# An antibody Fv against AcaC

The starting design is an antibody Fv that lies across a strand-rich face of the bacterial protein AcaC.

Target sequence: MIIIQDYINALKKGKIFGSKCNKCGSVTIPPHPVCPDCGNFEMDLFEIKSEGEVKSFTIIYIPPEQFKEESPYIVAIVSLNDGGGSILGRLLEVDPNNPENIKIGMKVKFEPLLKNDKIVVAFRPV

Starting design: VH: EVKLLESGPGLVQPSQTLSLTCTVSGFSLTVFGISWVRQPPGKGLEWIAAILRNGKKYYNSALKSRLSINRDTSKSQVFLKMNSLQTEDTAIYFCTRLFEEWSIEYWGPGTMVTVSS VL: DIQMTQSPPSLSASLGDKVTITCQASQDIGLYLAWYQQKPGKAPRQLIRYAELLDLGTPSRFSGSGSGRDFSFSISNVASEDIASYYCLQSRSGFTFGAGTKLEIK

The predicted pose of the binder on its target:
Amino acid sequence: MIIIQDYINALKKGKIFGSKCNKCGSVTIPPHPVCPDCGNFEMDLFEIKSEGEVKSFTIIYIPPEQFKEESPYIVAIVSLNDGGGSILGRLLEVDPNNPENIKIGMKVKFEPLLKNDKIVVAFRPV
Amino acid sequence: EVKLLESGPGLVQPSQTLSLTCTVSGFSLTVFGISWVRQPPGKGLEWIAAILRNGKKYYNSALKSRLSINRDTSKSQVFLKMNSLQTEDTAIYFCTRLFEEWSIEYWGPGTMVTVSS
Amino acid sequence: DIQMTQSPPSLSASLGDKVTITCQASQDIGLYLAWYQQKPGKAPRQLIRYAELLDLGTPSRFSGSGSGRDFSFSISNVASEDIASYYCLQSRSGFTFGAGTKLEIK
């Protein structure tokens, strides 16, 4: 059985895992015990490539209360390489006040980020 | 290539003001914060001050009354001033690049400051 | 302010030994702890962040563990290039280094 703690523990080790459906091959990030596409319950942990490309982004100027010290910052949807699917994460090491330097298709790599006592998904440009 | 280079006076007298400059290249100060760390000869590391990418400033509480950190982002320079120098301020002073707010990834080679009468 | 108590202040080891260094925080710092290596005459280098995550280029014989207040750093199979001083750093509130541990080879 796949559980969210396995995903969180992998992030602490610098790895991203998803789940892959044994029936239809659909990849889900984070891992999920049931396939969202076909309803199959046989899902395997699947290590995702850490490199990808930015599909879209948004600059957060007025964040939720827990992140107010961090504004402005960038959130991106990243398409991970080799059929790894898409995942939401922070885009680091780019000036949010200079958004013309953020390009759709720019290459990025997974970077585990400690925020609010939790390891979350982030990305650095490569 | 990421580079950080400290410059300063080398030898100063007690009660004077220390002025240090960190000149950076290979990255922007609007993208990365900078901190200062010192190390007295034969002793451990002591964090002094930081200026984050958004310009927010932080100081070691024990030294705060004597410290000022500033930057000129267009010149890729960060400045540290320390007033009322004493001999115990003799140390190697390192300029460092922060990853996000609070991780120190890159260190300059350091510059020696000797406070002696 | 957060205090960091690092021990031991010095260690003497033979090649191939396993050594362990500890840091204790005066309050809960979660995972906001890093380990640094400083070889003689050089600037420090980050080996581990978030208590246990090895930085790129850190040999796998280095390890870290802990959370909250109690943290450990270990070197398995100590080699001559490991002669250095080692420091923990808390980054939960400001920055506080431990006092350091000098590792020597006997």

Numbering is sequential along each chain. Heavy-chain F99 rests on target L92, E111, L113 and R124, while light-chain Y50 lies along the target strand from P112 to L114. Salt bridges surround them, including light-chain R49 to target E111 and light-chain R92 to target D117.

Every structure and binding effect here is a computed prediction, not a measurement. Each variant is compared with the parent sequence, the best design so far.

## The rim and the CDR-H3 contacts

Heavy-chain N54K + light-chain R49H is predicted to weaken binding greatly, and no reliable pose emerges. N54 only grazes target E69, but framework residue R49 pairs with target E111. Histidine is shorter and mostly neutral, so losing that salt bridge is a plausible cause.

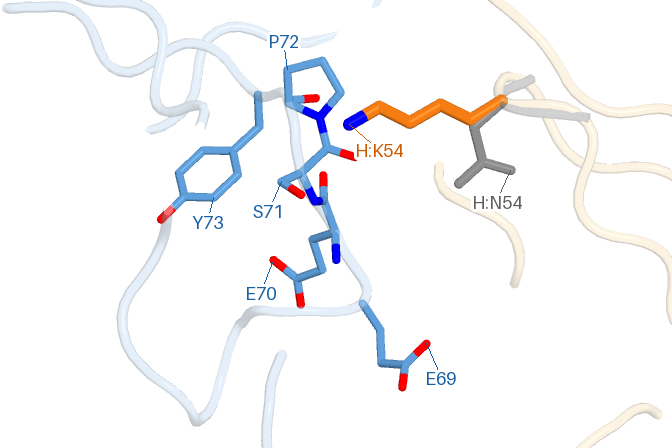
Heavy-chain N54K, overlaid on the parent's pose near target E69 to Y73, with the old side chain gray, the new orange and the target blue. Each close-up shows one of several predicted models, with close polar atoms joined by dashes; the text counts only contacts that most of the models share.

Heavy-chain E101D + light-chain G30Y + L54E also sharply weakens predicted binding, leaving the pose uncertain. E101 and L54 have no steady target contact in the parent, and G30 just brushes target D117, so the contacts offer no explanation.

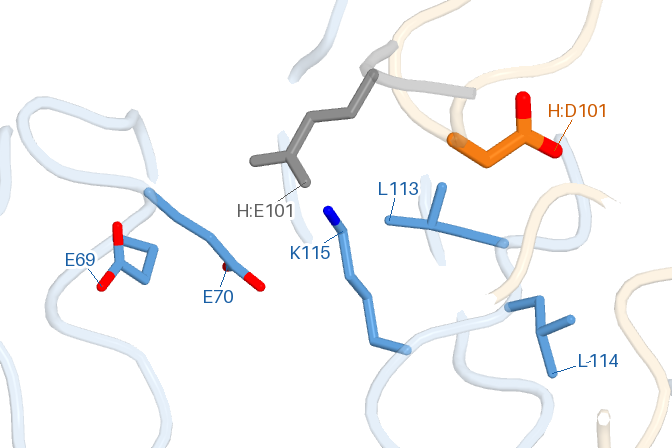
Heavy-chain E101D, overlaid on the parent's pose near target E69, E70 and L113 to K115.

With heavy-chain F99Q + light-chain G30I, predicted binding falls steeply, again without a dependable pose. Polar glutamine is probably a poor substitute for the ring that covers target L92 and L113, although G30I may contribute.

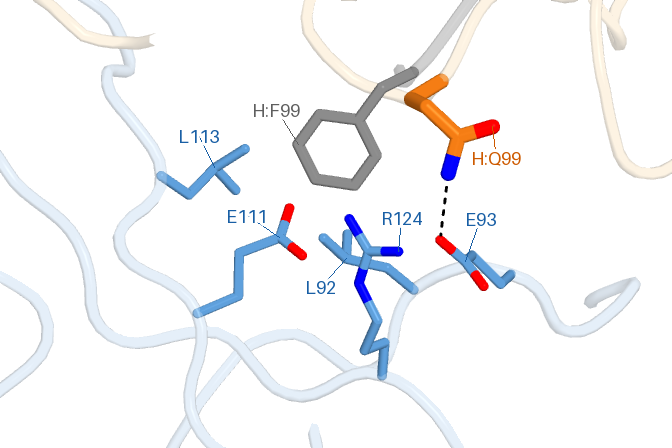
Heavy-chain F99Q with target L92, E93, E111, L113 and R124.

Heavy-chain V31P + light-chain G30E is predicted to weaken binding severely, and the model cannot settle on a pose. V31 leans on target E93 and D95, and proline may distort its loop. The new glutamate could also be repelled by target D117.

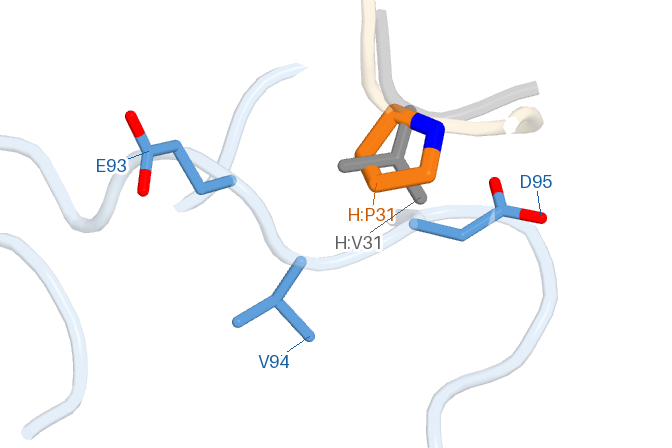
Heavy-chain V31P beside target E93, V94 and D95.

## CDR-L1 and the target turn around D117

Heavy-chain L52K + W102Y + light-chain G30W is predicted to strengthen binding and becomes the parent sequence. Where glycine offered almost nothing, W30 spreads across target L114, D117, K118 and I119. Y102 reaches target L113, which W102 did not, while heavy-chain position 52 still makes no steady contact. Added packing probably helps, but no single mutation can take the credit.

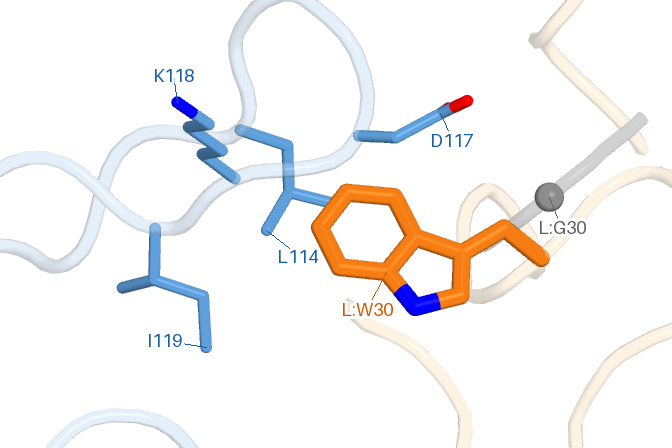
Light-chain G30W with target L114, D117, K118 and I119.

Light-chain W30R + Y32F leaves predicted binding about level, so the parent stays. R30 trades tryptophan's broad coverage for a salt bridge to target D117, and F32 touches target L114 as tyrosine did. Charge pairing may make up for the lost packing.

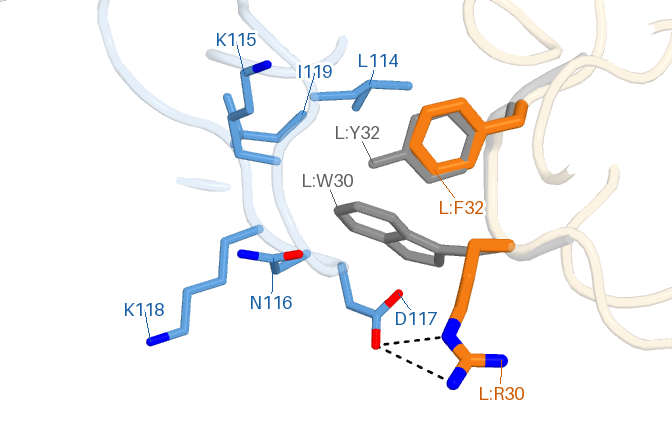
Light-chain W30R + Y32F beside target L114 to I119.

Heavy-chain K56R + light-chain Y32W is predicted to weaken binding. Arginine keeps the charge but loses lysine's salt bridge to target E69. The larger W32 still meets only target L114, so its bulk appears to add little.

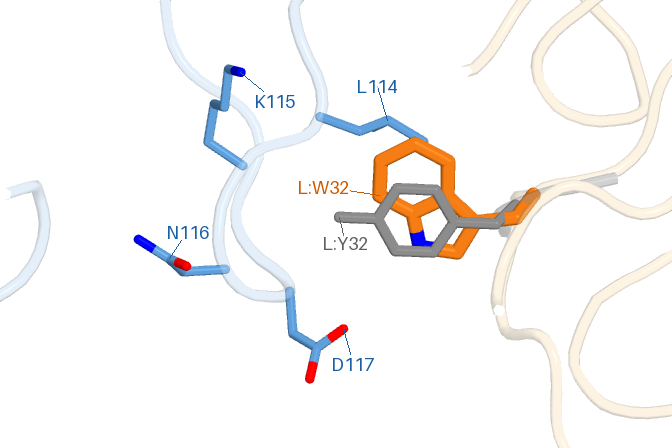
Light-chain Y32W near target L114 to D117.

Light-chain Y32N + E52Q strengthens predicted binding, and both mutations are carried forward. N32 nearly lets go of target L114, suggesting that a ring is dispensable here. E52 only skims target K12 and K13 in the parent, whereas neutral Q52 settles against K13. Heavy-chain F99 also gains contact with target E93.

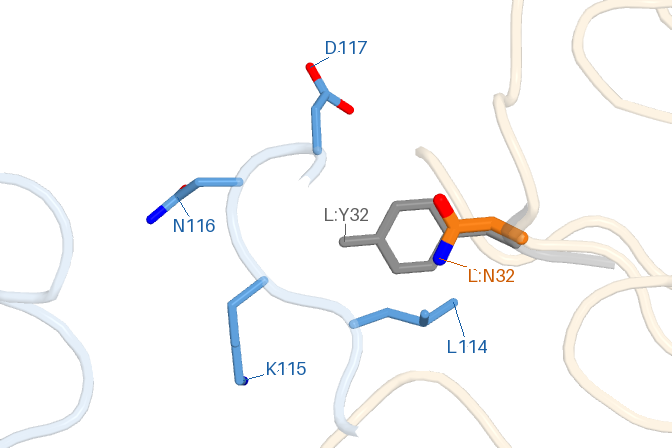
Light-chain Y32N near target L114 to D117.

## The target helix and the heavy-chain edge

Light-chain W30N + L53W is predicted to weaken binding substantially. N30 hydrogen-bonds to target D117 but gives up the broad packing. L53 sits on target K13, G14 and P112; W53 reaches further, to L11, I16, L114 and I119. Meanwhile, heavy-chain Y102 loses the backbone hydrogen bond and packing it has by now formed with target L114. The bulky ring may be shifting the interface, so more contacts need not mean a better fit.

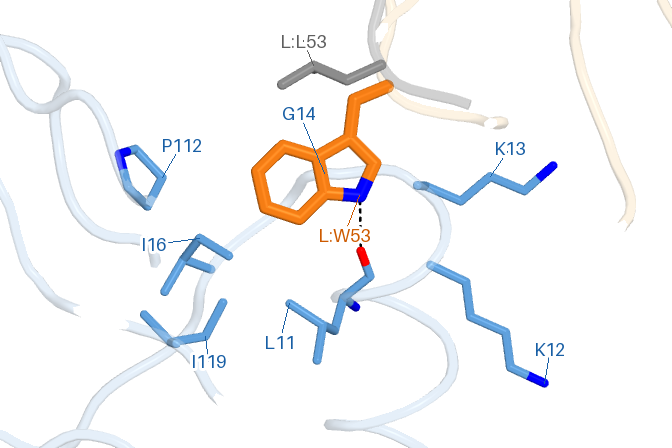
Light-chain L53W among target L11 to G14, I16, P112 and I119.

For heavy-chain L29V + N54K + S103Y, the prediction is much weaker binding. K54 gains hydrogen bonds to the backbone of target K68 and S71, while positions 29 and 103 make no steady contact before or after. Heavy-chain T30, F99 and Y102 lose contacts with target D95, E93 and L113, respectively, perhaps because the loops shift.

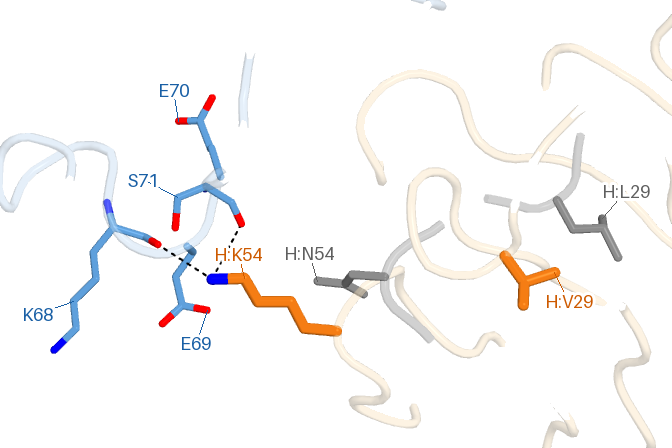
Heavy-chain N54K + L29V, with target K68 to S71.

Heavy-chain I34V + N54K makes little difference to predicted binding and is not kept. Position 34 stays off the target, K54 bonds to the backbone of target S71, and heavy-chain T30 again loses target D95. Since K54 is tolerated here, its companion mutations are the likelier cause of the earlier declines.

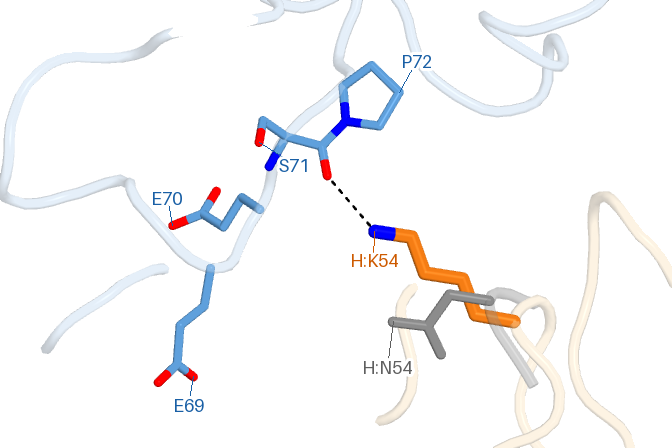
Heavy-chain N54K beside target E69 to P72.

Heavy-chain F32L + light-chain L53M is predicted to strengthen binding, giving a new parent. L32 still rests on target E93, and M53 retains target K13, G14 and P112. Heavy-chain F99 shifts from target E93 back onto L113, while heavy-chain T30 and V31 release target D95. A smaller leucine and a flexible methionine may let the central contacts seat better.

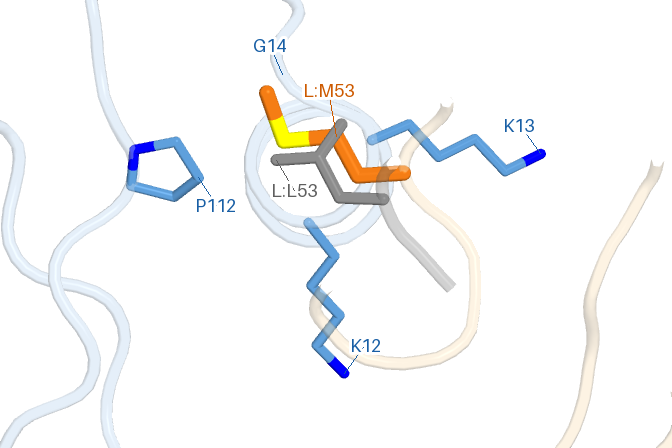
Light-chain L53M with target K12, K13, G14 and P112.

## The light chain at target E111

Heavy-chain L32G + light-chain Y50R weakens predicted binding markedly. Glycine loses the contact with target E93. In this parent, Y50 hydrogen-bonds to target E111 and covers P112 and L114; arginine keeps that packing and forms a salt bridge with E111. However, heavy-chain Y102 leaves target L114 and light-chain Q52 leaves target K13. The new charge pair apparently cannot offset these losses.

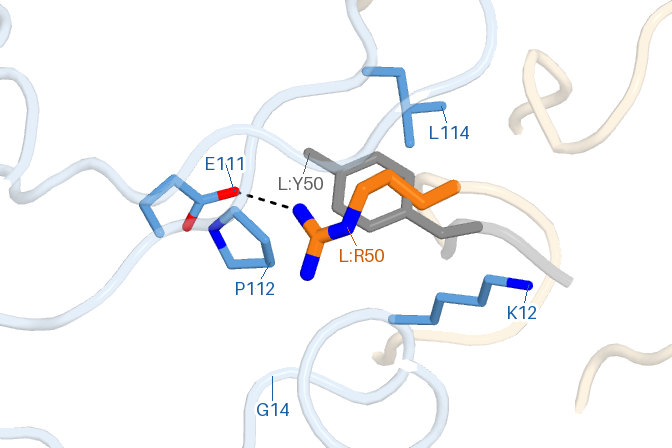
Light-chain Y50R with target K12, G14, E111, P112 and L114.

Light-chain R49P + Y50N is predicted to weaken binding by a wide margin. Proline removes the salt bridge to target E111, and the short asparagine touches only target L114. Both links to E111 and the ring over P112 disappear together, which probably explains the decline.

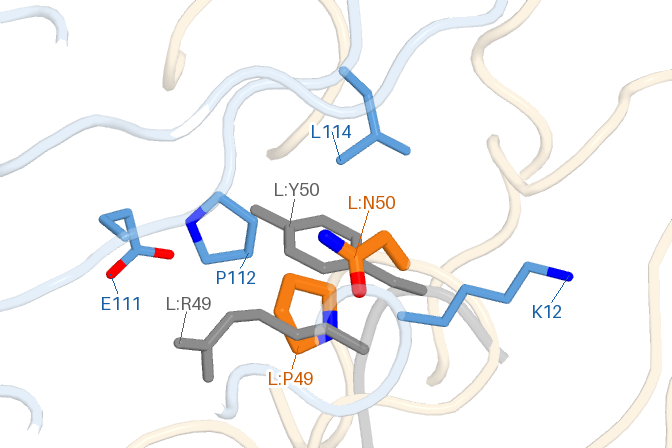
Light-chain R49P + Y50N near target K12, E111, P112 and L114.

## The resulting interface

The best design carries heavy-chain F32L + L52K + W102Y and light-chain G30W + Y32N + E52Q + L53M. It has a confidently modelled interface and is predicted to bind far more strongly than the starting design.

Final design: VH: EVKLLESGPGLVQPSQTLSLTCTVSGFSLTVLGISWVRQPPGKGLEWIAAIKRNGKKYYNSALKSRLSINRDTSKSQVFLKMNSLQTEDTAIYFCTRLFEEYSIEYWGPGTMVTVSS VL: DIQMTQSPPSLSASLGDKVTITCQASQDIWLNLAWYQQKPGKAPRQLIRYAQMLDLGTPSRFSGSGSGRDFSFSISNVASEDIASYYCLQSRSGFTFGAGTKLEIK

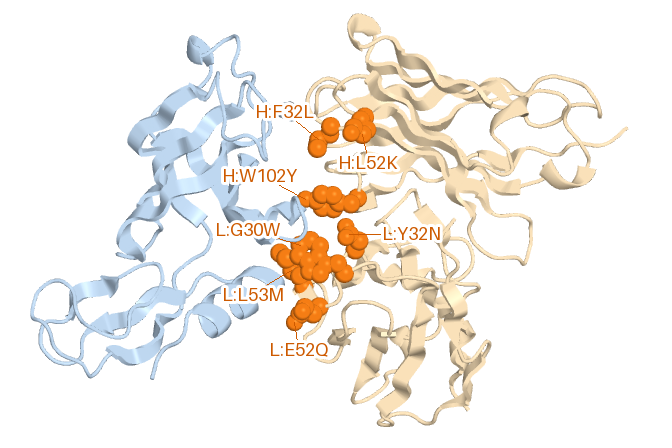
The final complex, with the target pale blue, the binder pale orange and the mutated side chains as orange spheres.

The predictions favor aromatic coverage of the target's exposed hydrophobic residues: heavy-chain F99 over L92 and L113, heavy-chain Y102 at L114, and light-chain Y50 over P112 and L114. At light-chain position 30, they favor tryptophan across target L114 and I119, with arginine to D117 a possible alternative.

Around that center, the favored design pairs charges: light-chain R49 and R92 with target E111 and D117, and heavy-chain E100 and E105 with target K115 and R124. Moderate side chains suit the edges, with heavy-chain L32 on target E93, light-chain Q52 and M53 at target K13, and a small polar residue at light-chain 32.

Because the mutations came in groups, these preferences remain inferences. The predictions argue against removing the central rings or the links to target E111, placing proline or glycine at heavy-chain 31 and 32, respectively, and putting tryptophan at light-chain 32 or 53.